# Designing a minibinder for a MoaD/ThiS family protein

How can a small helical protein cover a surface where greasy side chains lie among charges and exposed backbone? It must bury the nonpolar groups without stranding polar ones away from water. That is the problem posed by the strands and tail of this target, a MoaD/ThiS family protein from a Deltaproteobacteria bacterium.

Target sequence: MARVRVKLAGMIERRMVNQVYEEELEKELRLKELFERLDKKGGRSKRYFKQMLKLPIQPVLLINGEQSDLPEALEKVVKDGDEIALLMPMAGG

Starting binder, 65 residues: NEYREMLILASIFIEGFKSRGIRDREELEEFIEQYKRVFKNFYGDSPEAEEIIRETEKIMRRLLQ

Modelled complex:
């Protein structure tokens, strides 16, 4: 069982998104599967991870304080104690 | 660790401030309030976060003027 914390911040459609999630994972998940799980919990209008990853402005992904490359990092298996941040550049756009 | 994340987030907000072309004080204050809300939500009332918030505010206010 893995306990993970996910932080999400950025501008989507000119609105600041500001979310913190704490999850317990009963099975191994890849990062993309974790993000999909979190989007499902937020409902249809709050699919923030899907929206951020589709934008032309590339978000910054941090895993335990170190930047990881997208989209490759989405295939990484999430580990117990992971601190994950997906940060949208706050550029105007 | 969390401190390194804070520094990176602060730099992202500073770059965002620059690129948004904020020109007046009302826009500056709104952006700063959004920034503070994110930091408080992520890190709580950590003394480290409060210090970084204060330093980042100084930078953004200086950039406006």
């Amino acid at each position: 069982m893995a306990r993970v914390r996910v932080k999400l911040a950025g501008m989507i459609e000119r609105r600041m998104v500001n979310q913190v999630y704490e999850e317990e994972l009963e099975k191994e998940l890849r990062l993309k599967e974790l993000f999909e799980r979190l989007d499902k919990k937020g409902g249809r209008s709050k699919r923030y991870f899907k929206q951020m990853l589709k934008l032309p402005i590339q978000p910054v992904l941090l895993i335990n304080g170190e930047q990881s490359d997208l989209p490759e990092a989405l295939e990484k298996v999430v580990k117990d104690g992971d601190e994950i941040a997906l940060l949208m550049p706050m550029a105007g756009g | 660790n969390e401190y390194r994340e804070m520094l990176i987030l602060a730099s992202i907000f500073i770059e965002g401030f620059k690129s948004r072309g904020i020109r007046d004080r009302e826009e500056l204050e709104e952006f700063i309030e959004q920034y503070k809300r994110v930091f408080k939500n992520f890190y709580g009332d950590s003394p480290e976060a409060e210090e970084i918030i204060r330093e980042t505010e100084k930078i953004m206010r200086r950039l406006l003027q």

Every structure and binding outcome here is predicted, and nothing is measured.

At the start, the binder's helix 1 lies across target L62, L87 and M90 and offers acidic side chains to target K7. Helix 2 covers target M16 and N18, with binder F42 reaching target K7, L8, A9 and V20. Each variant makes replacements in the running best binder, and they carry forward only if predicted binding improves.

## The periphery and helix 1

Q: Would the S46D variant bind the target less well than the starting design?

A: No, it is predicted to bind better, and S46D carries forward. This loop position has no lasting target contact as either serine or aspartate. Elsewhere, binder E2 comes near the like charge of target E83, so the contacts do not explain the gain.

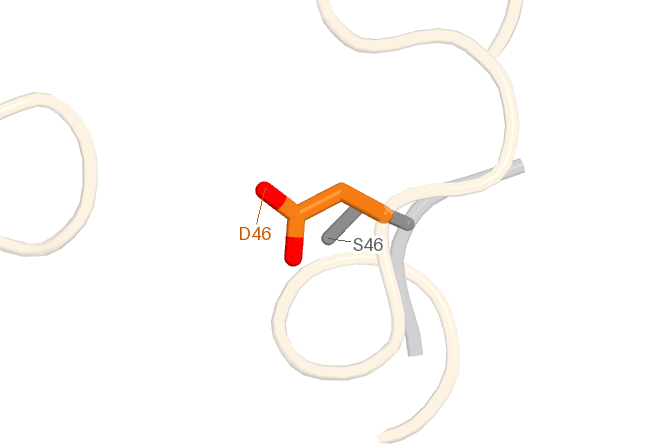
S46D is shown with the old side chain gray and the new one orange; target residues, blue in other close-ups, are too distant to appear. In every panel, a dashed line is a polar contact in that particular model; the discussion ignores those that don't recur across predictions.

Q: After Y3R/I12L/L64A, how well does this binder bind?

A: Better than before, by prediction, and all three replacements join the running best. Binder I12 rests against target V60, L87 and M90, whereas leucine keeps only L87. Positions 3 and 64 stay off the interface. The contacts offer no explanation, and no single replacement can take the credit.

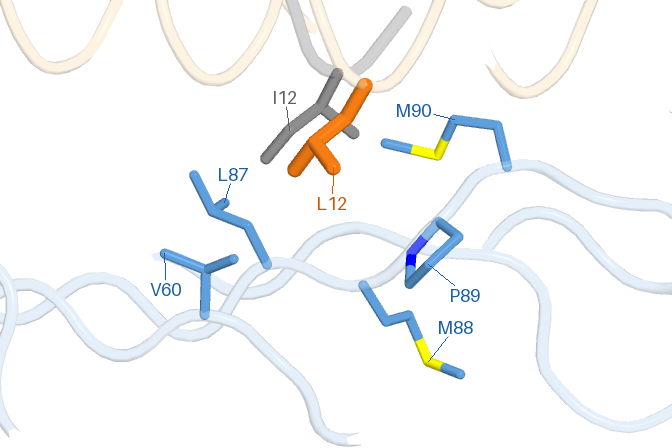
I12L is shown with target V60, L87, M88, P89 and M90.

Q: Would E2K be a step backward for this binder?

A: No, the prediction is more like standing still, so E2 stays. Lysine gives up the salt bridge to target K7 but also removes a negative charge near target E83. The effects may cancel.

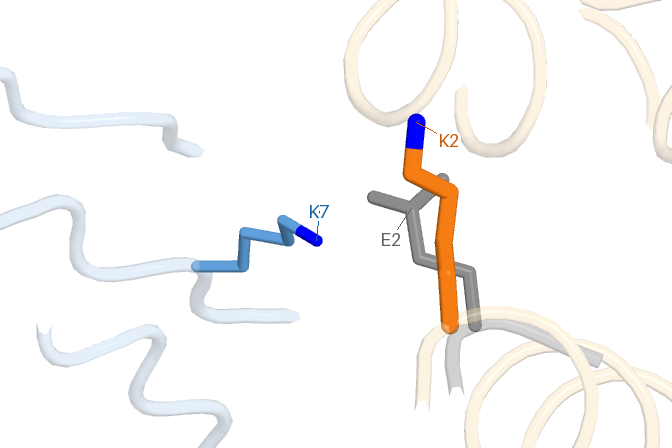
E2K is shown beside target K7.

## The helices facing the target's strands

Q: Does the R4W/L9I/R20W/N41Q variant bind less well than the running best?

A: Yes, predicted binding is far weaker. The tryptophans trade a salt bridge to target E66 and a hydrogen bond to the target M90 backbone for a brush with target G65 and contact with target M11. Binder I9 still meets target L87 and Q41 still hydrogen-bonds to target N18, but binder F42 loses target L8. The lost polar links may contribute.

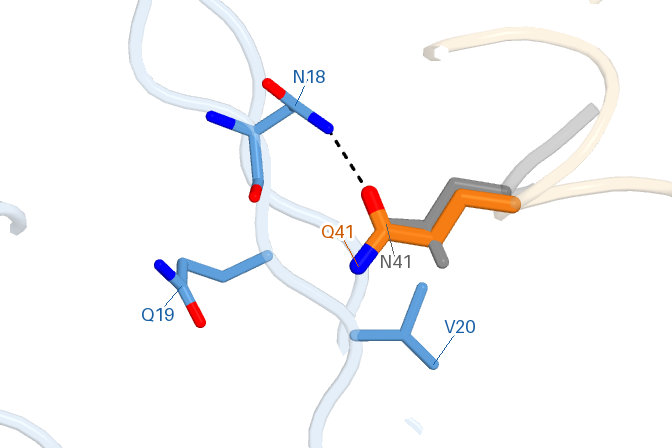
N41Q is shown with target N18, Q19 and V20.

Q: Would the L9Y/R20Q/Q34T/N41L variant bind less well than the running best?

A: Yes, far less well in the prediction, which cannot place it reliably. Leucine cannot reproduce binder N41's side-chain hydrogen bond to target N18, and tyrosine may crowd target L87. Either explanation is an inference from the old contacts.

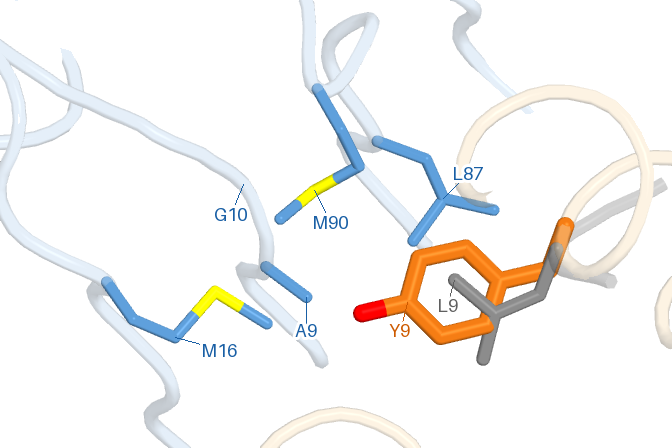
L9Y is shown with target A9, G10, M16, L87 and M90.

Q: After S19W/N41M/F42M, how well does this binder bind?

A: It is expected to bind much less well, and no dependable bound arrangement emerges. The variant removes both the amide that bonds to target N18 and the ring lying on target K7, L8, A9 and V20. It also adds bulk where serine only grazes target A91. These effects cannot be separated.

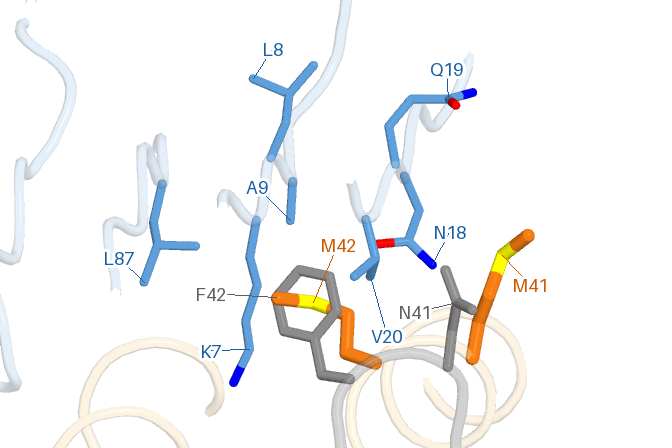
F42M and N41M are shown with target K7, L8, A9, N18 and V20.

Q: Would E2K/E15A/E33N/F42M be a step backward?

A: Yes, predicted binding worsens sharply. Binder M42 keeps target K7 and A9 but loses target L8, V20 and the backbone hydrogen bond to target R5. New contacts from binder N1 to target N64 and binder L12 to target P89 do not compensate. Since E2K alone is neutral and positions 15 and 33 lack steady contacts, F42M is the leading suspect, though unproven.

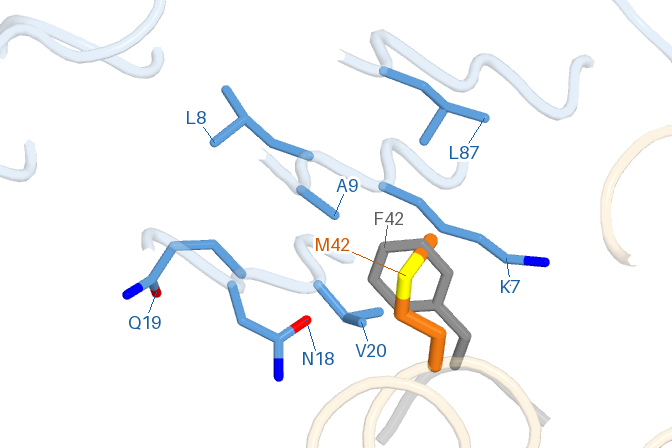
F42M is shown with target K7, L8, A9, V20 and L87.

Q: Does the N1D/G16F/Q34F/N41Q variant bind less well than the running best?

A: Yes, its computed binding is much poorer. The new rings settle on target M90 and M16, binder D1 skims target N64, and Q41 retains a hydrogen bond to target N18. However, binder E5 loses its packing against target L62 and A85. The added bulk may shift how the helices sit.

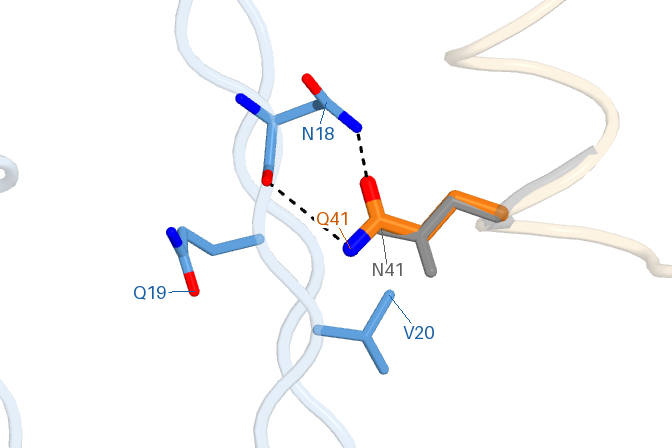
N41Q is shown beside target N18, Q19 and V20.

Q: Would the E5T/G16S/R20E/R37E variant bind less well than the running best?

A: Yes, it is modelled to bind far less well. Short, neutral threonine loses binder E5's salt bridge to target K7 and most of its packing. Hydrogen bonds from binder position 20 to target M90 and binder F42 to target R5 also vanish. Binder S16 meets target M90, and E37 keeps the backbone bond to target N18. Losing E5 plausibly contributes.

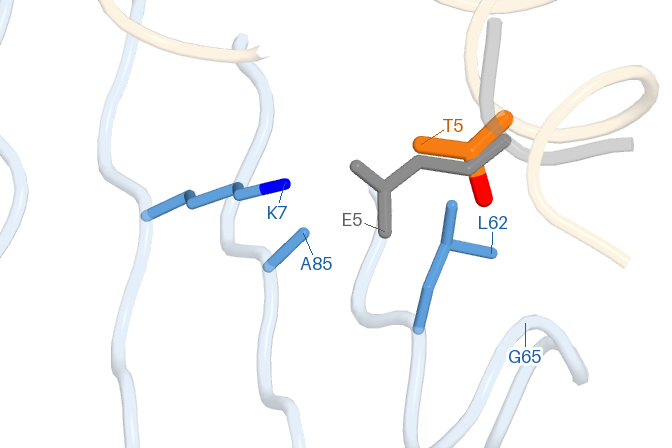
E5T is shown with target K7, L62, G65 and A85.

## Around the end of helix 2 and the nonpolar face

Q: After P47K, how well does this binder bind?

A: About as well as before, by prediction, so P47 stays. Neither residue at this helix 3 position engages the target. Binder R4 loses its salt bridge to target E66, suggesting that this bridge is dispensable.

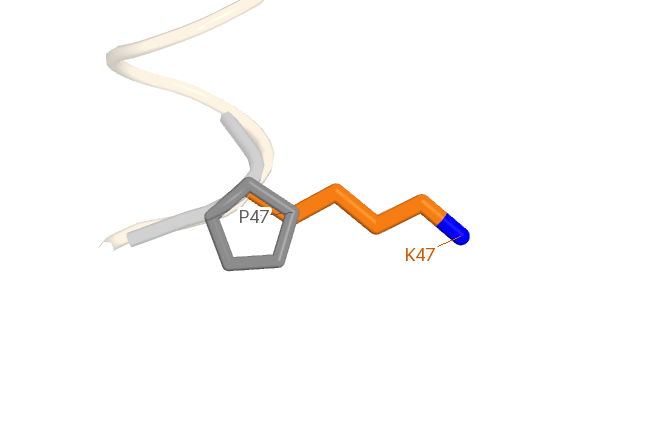
P47K is shown with no target residue near enough to draw.

Q: Would E2V/F13L/F42Y be a step backward?

A: Yes, a large one in predicted binding, with the binder's placement left uncertain. Valine cannot form a salt bridge with target K7, and leucine offers less surface to target M16 and M90. Tyrosine keeps the ring at position 42 but adds a hydroxyl that may be costly to bury.

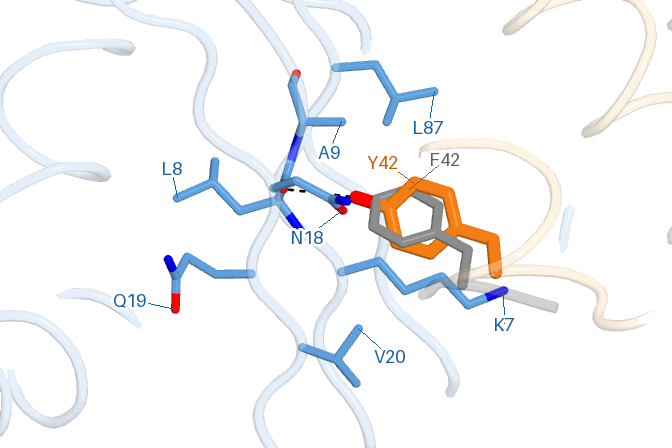
F42Y is shown with target K7, L8, A9, V20 and L87.

Q: Does the I8V variant bind less well than the running best?

A: No, it is predicted to bind about as well, and I8 stays. Both side chains lean on target L62, so isoleucine's extra carbon appears to add little.

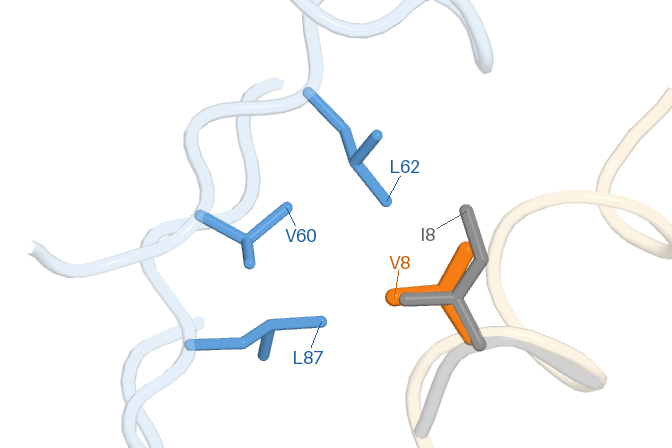
I8V is shown with target V60, L62 and L87.

Q: Would the E5S/F31I/F42K variant bind less well than the running best?

A: Yes, predicted binding falls steeply, and the modelled complex is unreliable. Serine removes an acidic partner of target K7, while lysine puts a positive charge where binder F42 lies against that same residue. Repulsion and lost packing are plausible, although F31I, at a glancing contact with target M90, may also matter.

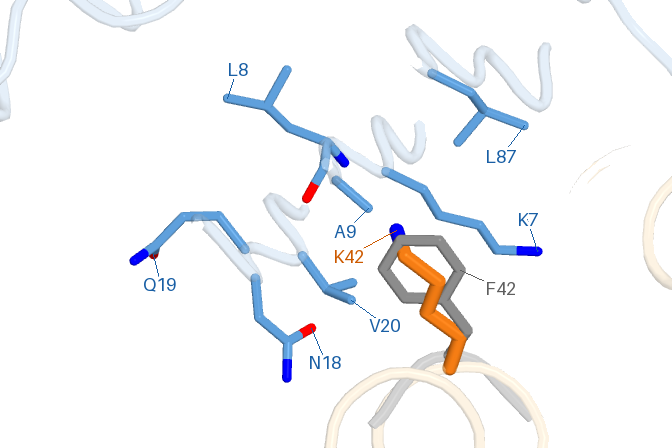
F42K, overlaid on the earlier design's pose, is shown with target K7, L8, A9 and V20.

Q: After Y43D, how well does this binder bind?

A: Far less well, according to a prediction that finds no convincing docking arrangement. Binder Y43 only brushes target K7, which does not explain so large a loss. The ring may support the binder's own structure next to F42 in a way that small, charged aspartate cannot.

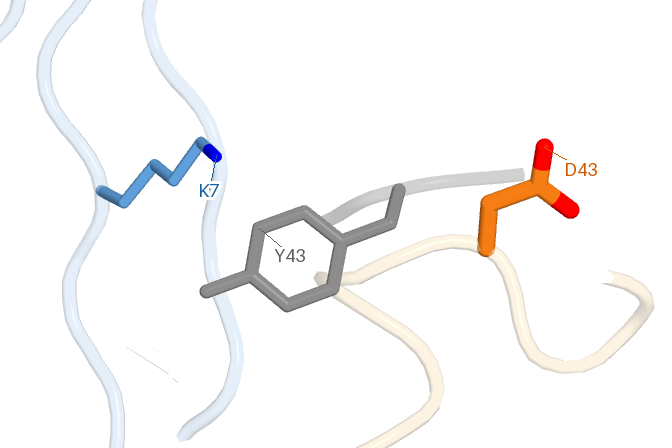
Y43D is shown beside target K7.

Q: Would F13W be a step backward?

A: Yes, predicted binding worsens. Tryptophan still covers target M16 and M90, and binder L12, R20 and F42 gain contacts with target V60, A91 and L87, respectively. The contacts do not explain the decline, though the larger ring may fit less comfortably.

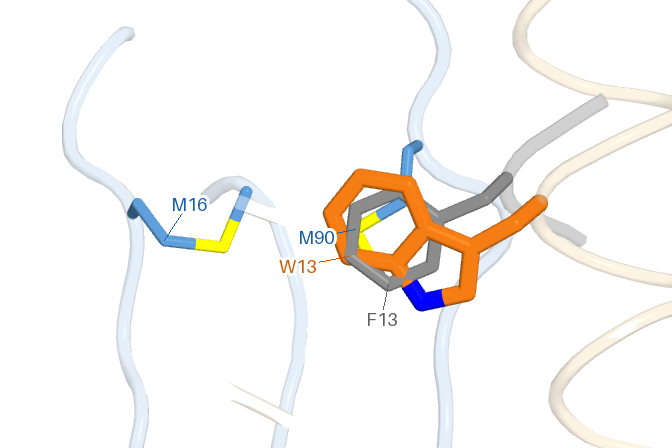
F13W is shown with target M16 and M90.

## The target's tail and adjoining strands

Q: Does the N1S/F17L/R20L/R37D variant bind less well than the running best?

A: No, it is predicted to bind better and becomes the running best. Binder position 20 exchanges a hydrogen bond to the target M90 backbone for nonpolar contact with target A91. Binder D37 keeps its bond to target N18, which runs through backbone and survives the charge reversal. Positions 1 and 17 make no lasting contact. Leucine may suit the target's nonpolar tail, but the gain belongs to the whole set.

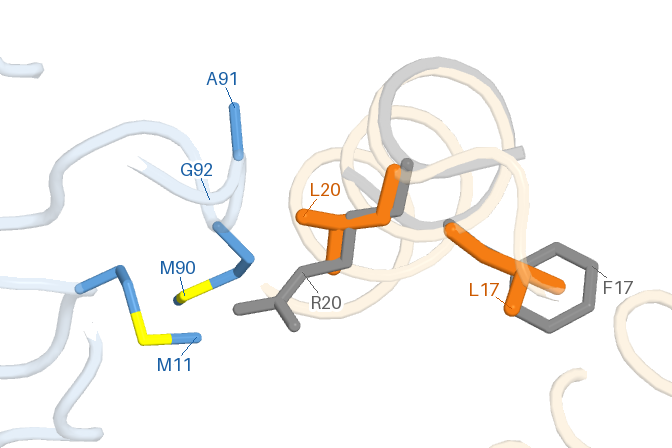
R20L and F17L are shown with target M11, M90, A91 and G92.

Q: Would the I8F/L9F/F42M variant bind less well than the running best?

A: Yes, expected binding is far weaker, and its position on the target is unresolved. The new rings may crowd target L62 and L87, while flexible methionine may not replace binder F42's broad, flat contact.

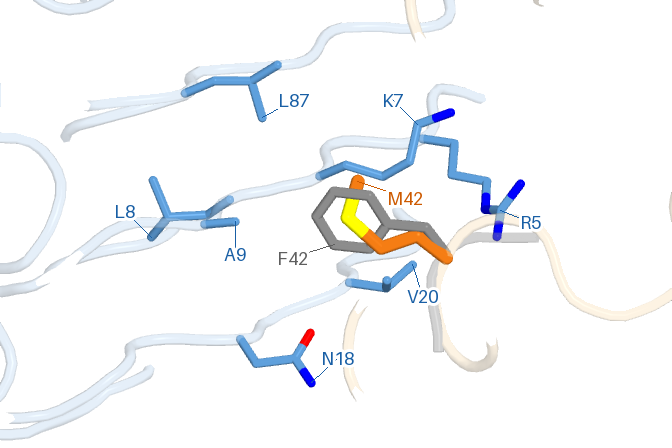
F42M, overlaid on the earlier design's pose, is shown with target R5, K7, L8, A9 and V20.

## The whole interface

The overall best design carries N1S/Y3R/I12L/F17L/R20L/R37D/S46D/L64A and is predicted to bind far better than the start, with a confidently modelled interface.

Final binder: SERREMLILASLFIEGLKSLGIRDREELEEFIEQYKDVFKNFYGDDPEAEEIIRETEKIMRRLAQ

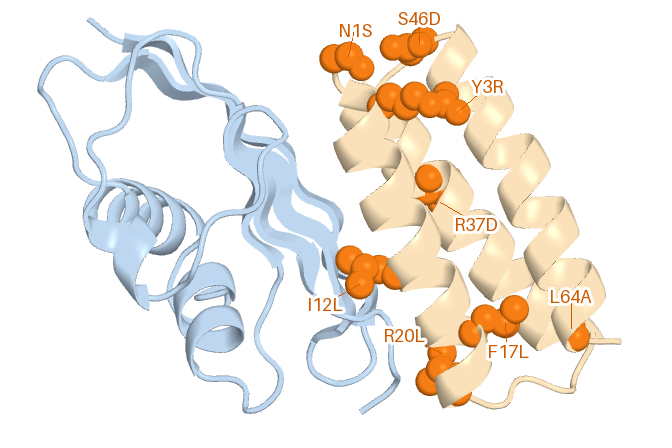
The final complex shows the target in pale blue and the binder in pale orange, with side chains that differ from the start as orange spheres.

On helix 2, the predictions favor phenylalanine at binder position 42 against target K7, L8, A9 and V20, asparagine at 41 bonding to target N18, and tyrosine over aspartate at 43. On helix 1, they favor glutamate at 5 paired with target K7 and leucine at 9 against target L87. Every variant altering position 5, 9, 41 or 42 fares far worse, although each includes other replacements.

Moderately sized nonpolar side chains complete the favored surface: isoleucine or valine at 8 on target L62, leucine at 12 on target L87, phenylalanine at 13 on target M16 and M90, and leucine at 20 on target A91. The salt bridges from binder E2 and R4 appear negotiable. The predictions argue against enlarging F13 to tryptophan, adding several bulky rings to the contact face, or giving up binder E5, N41 or F42.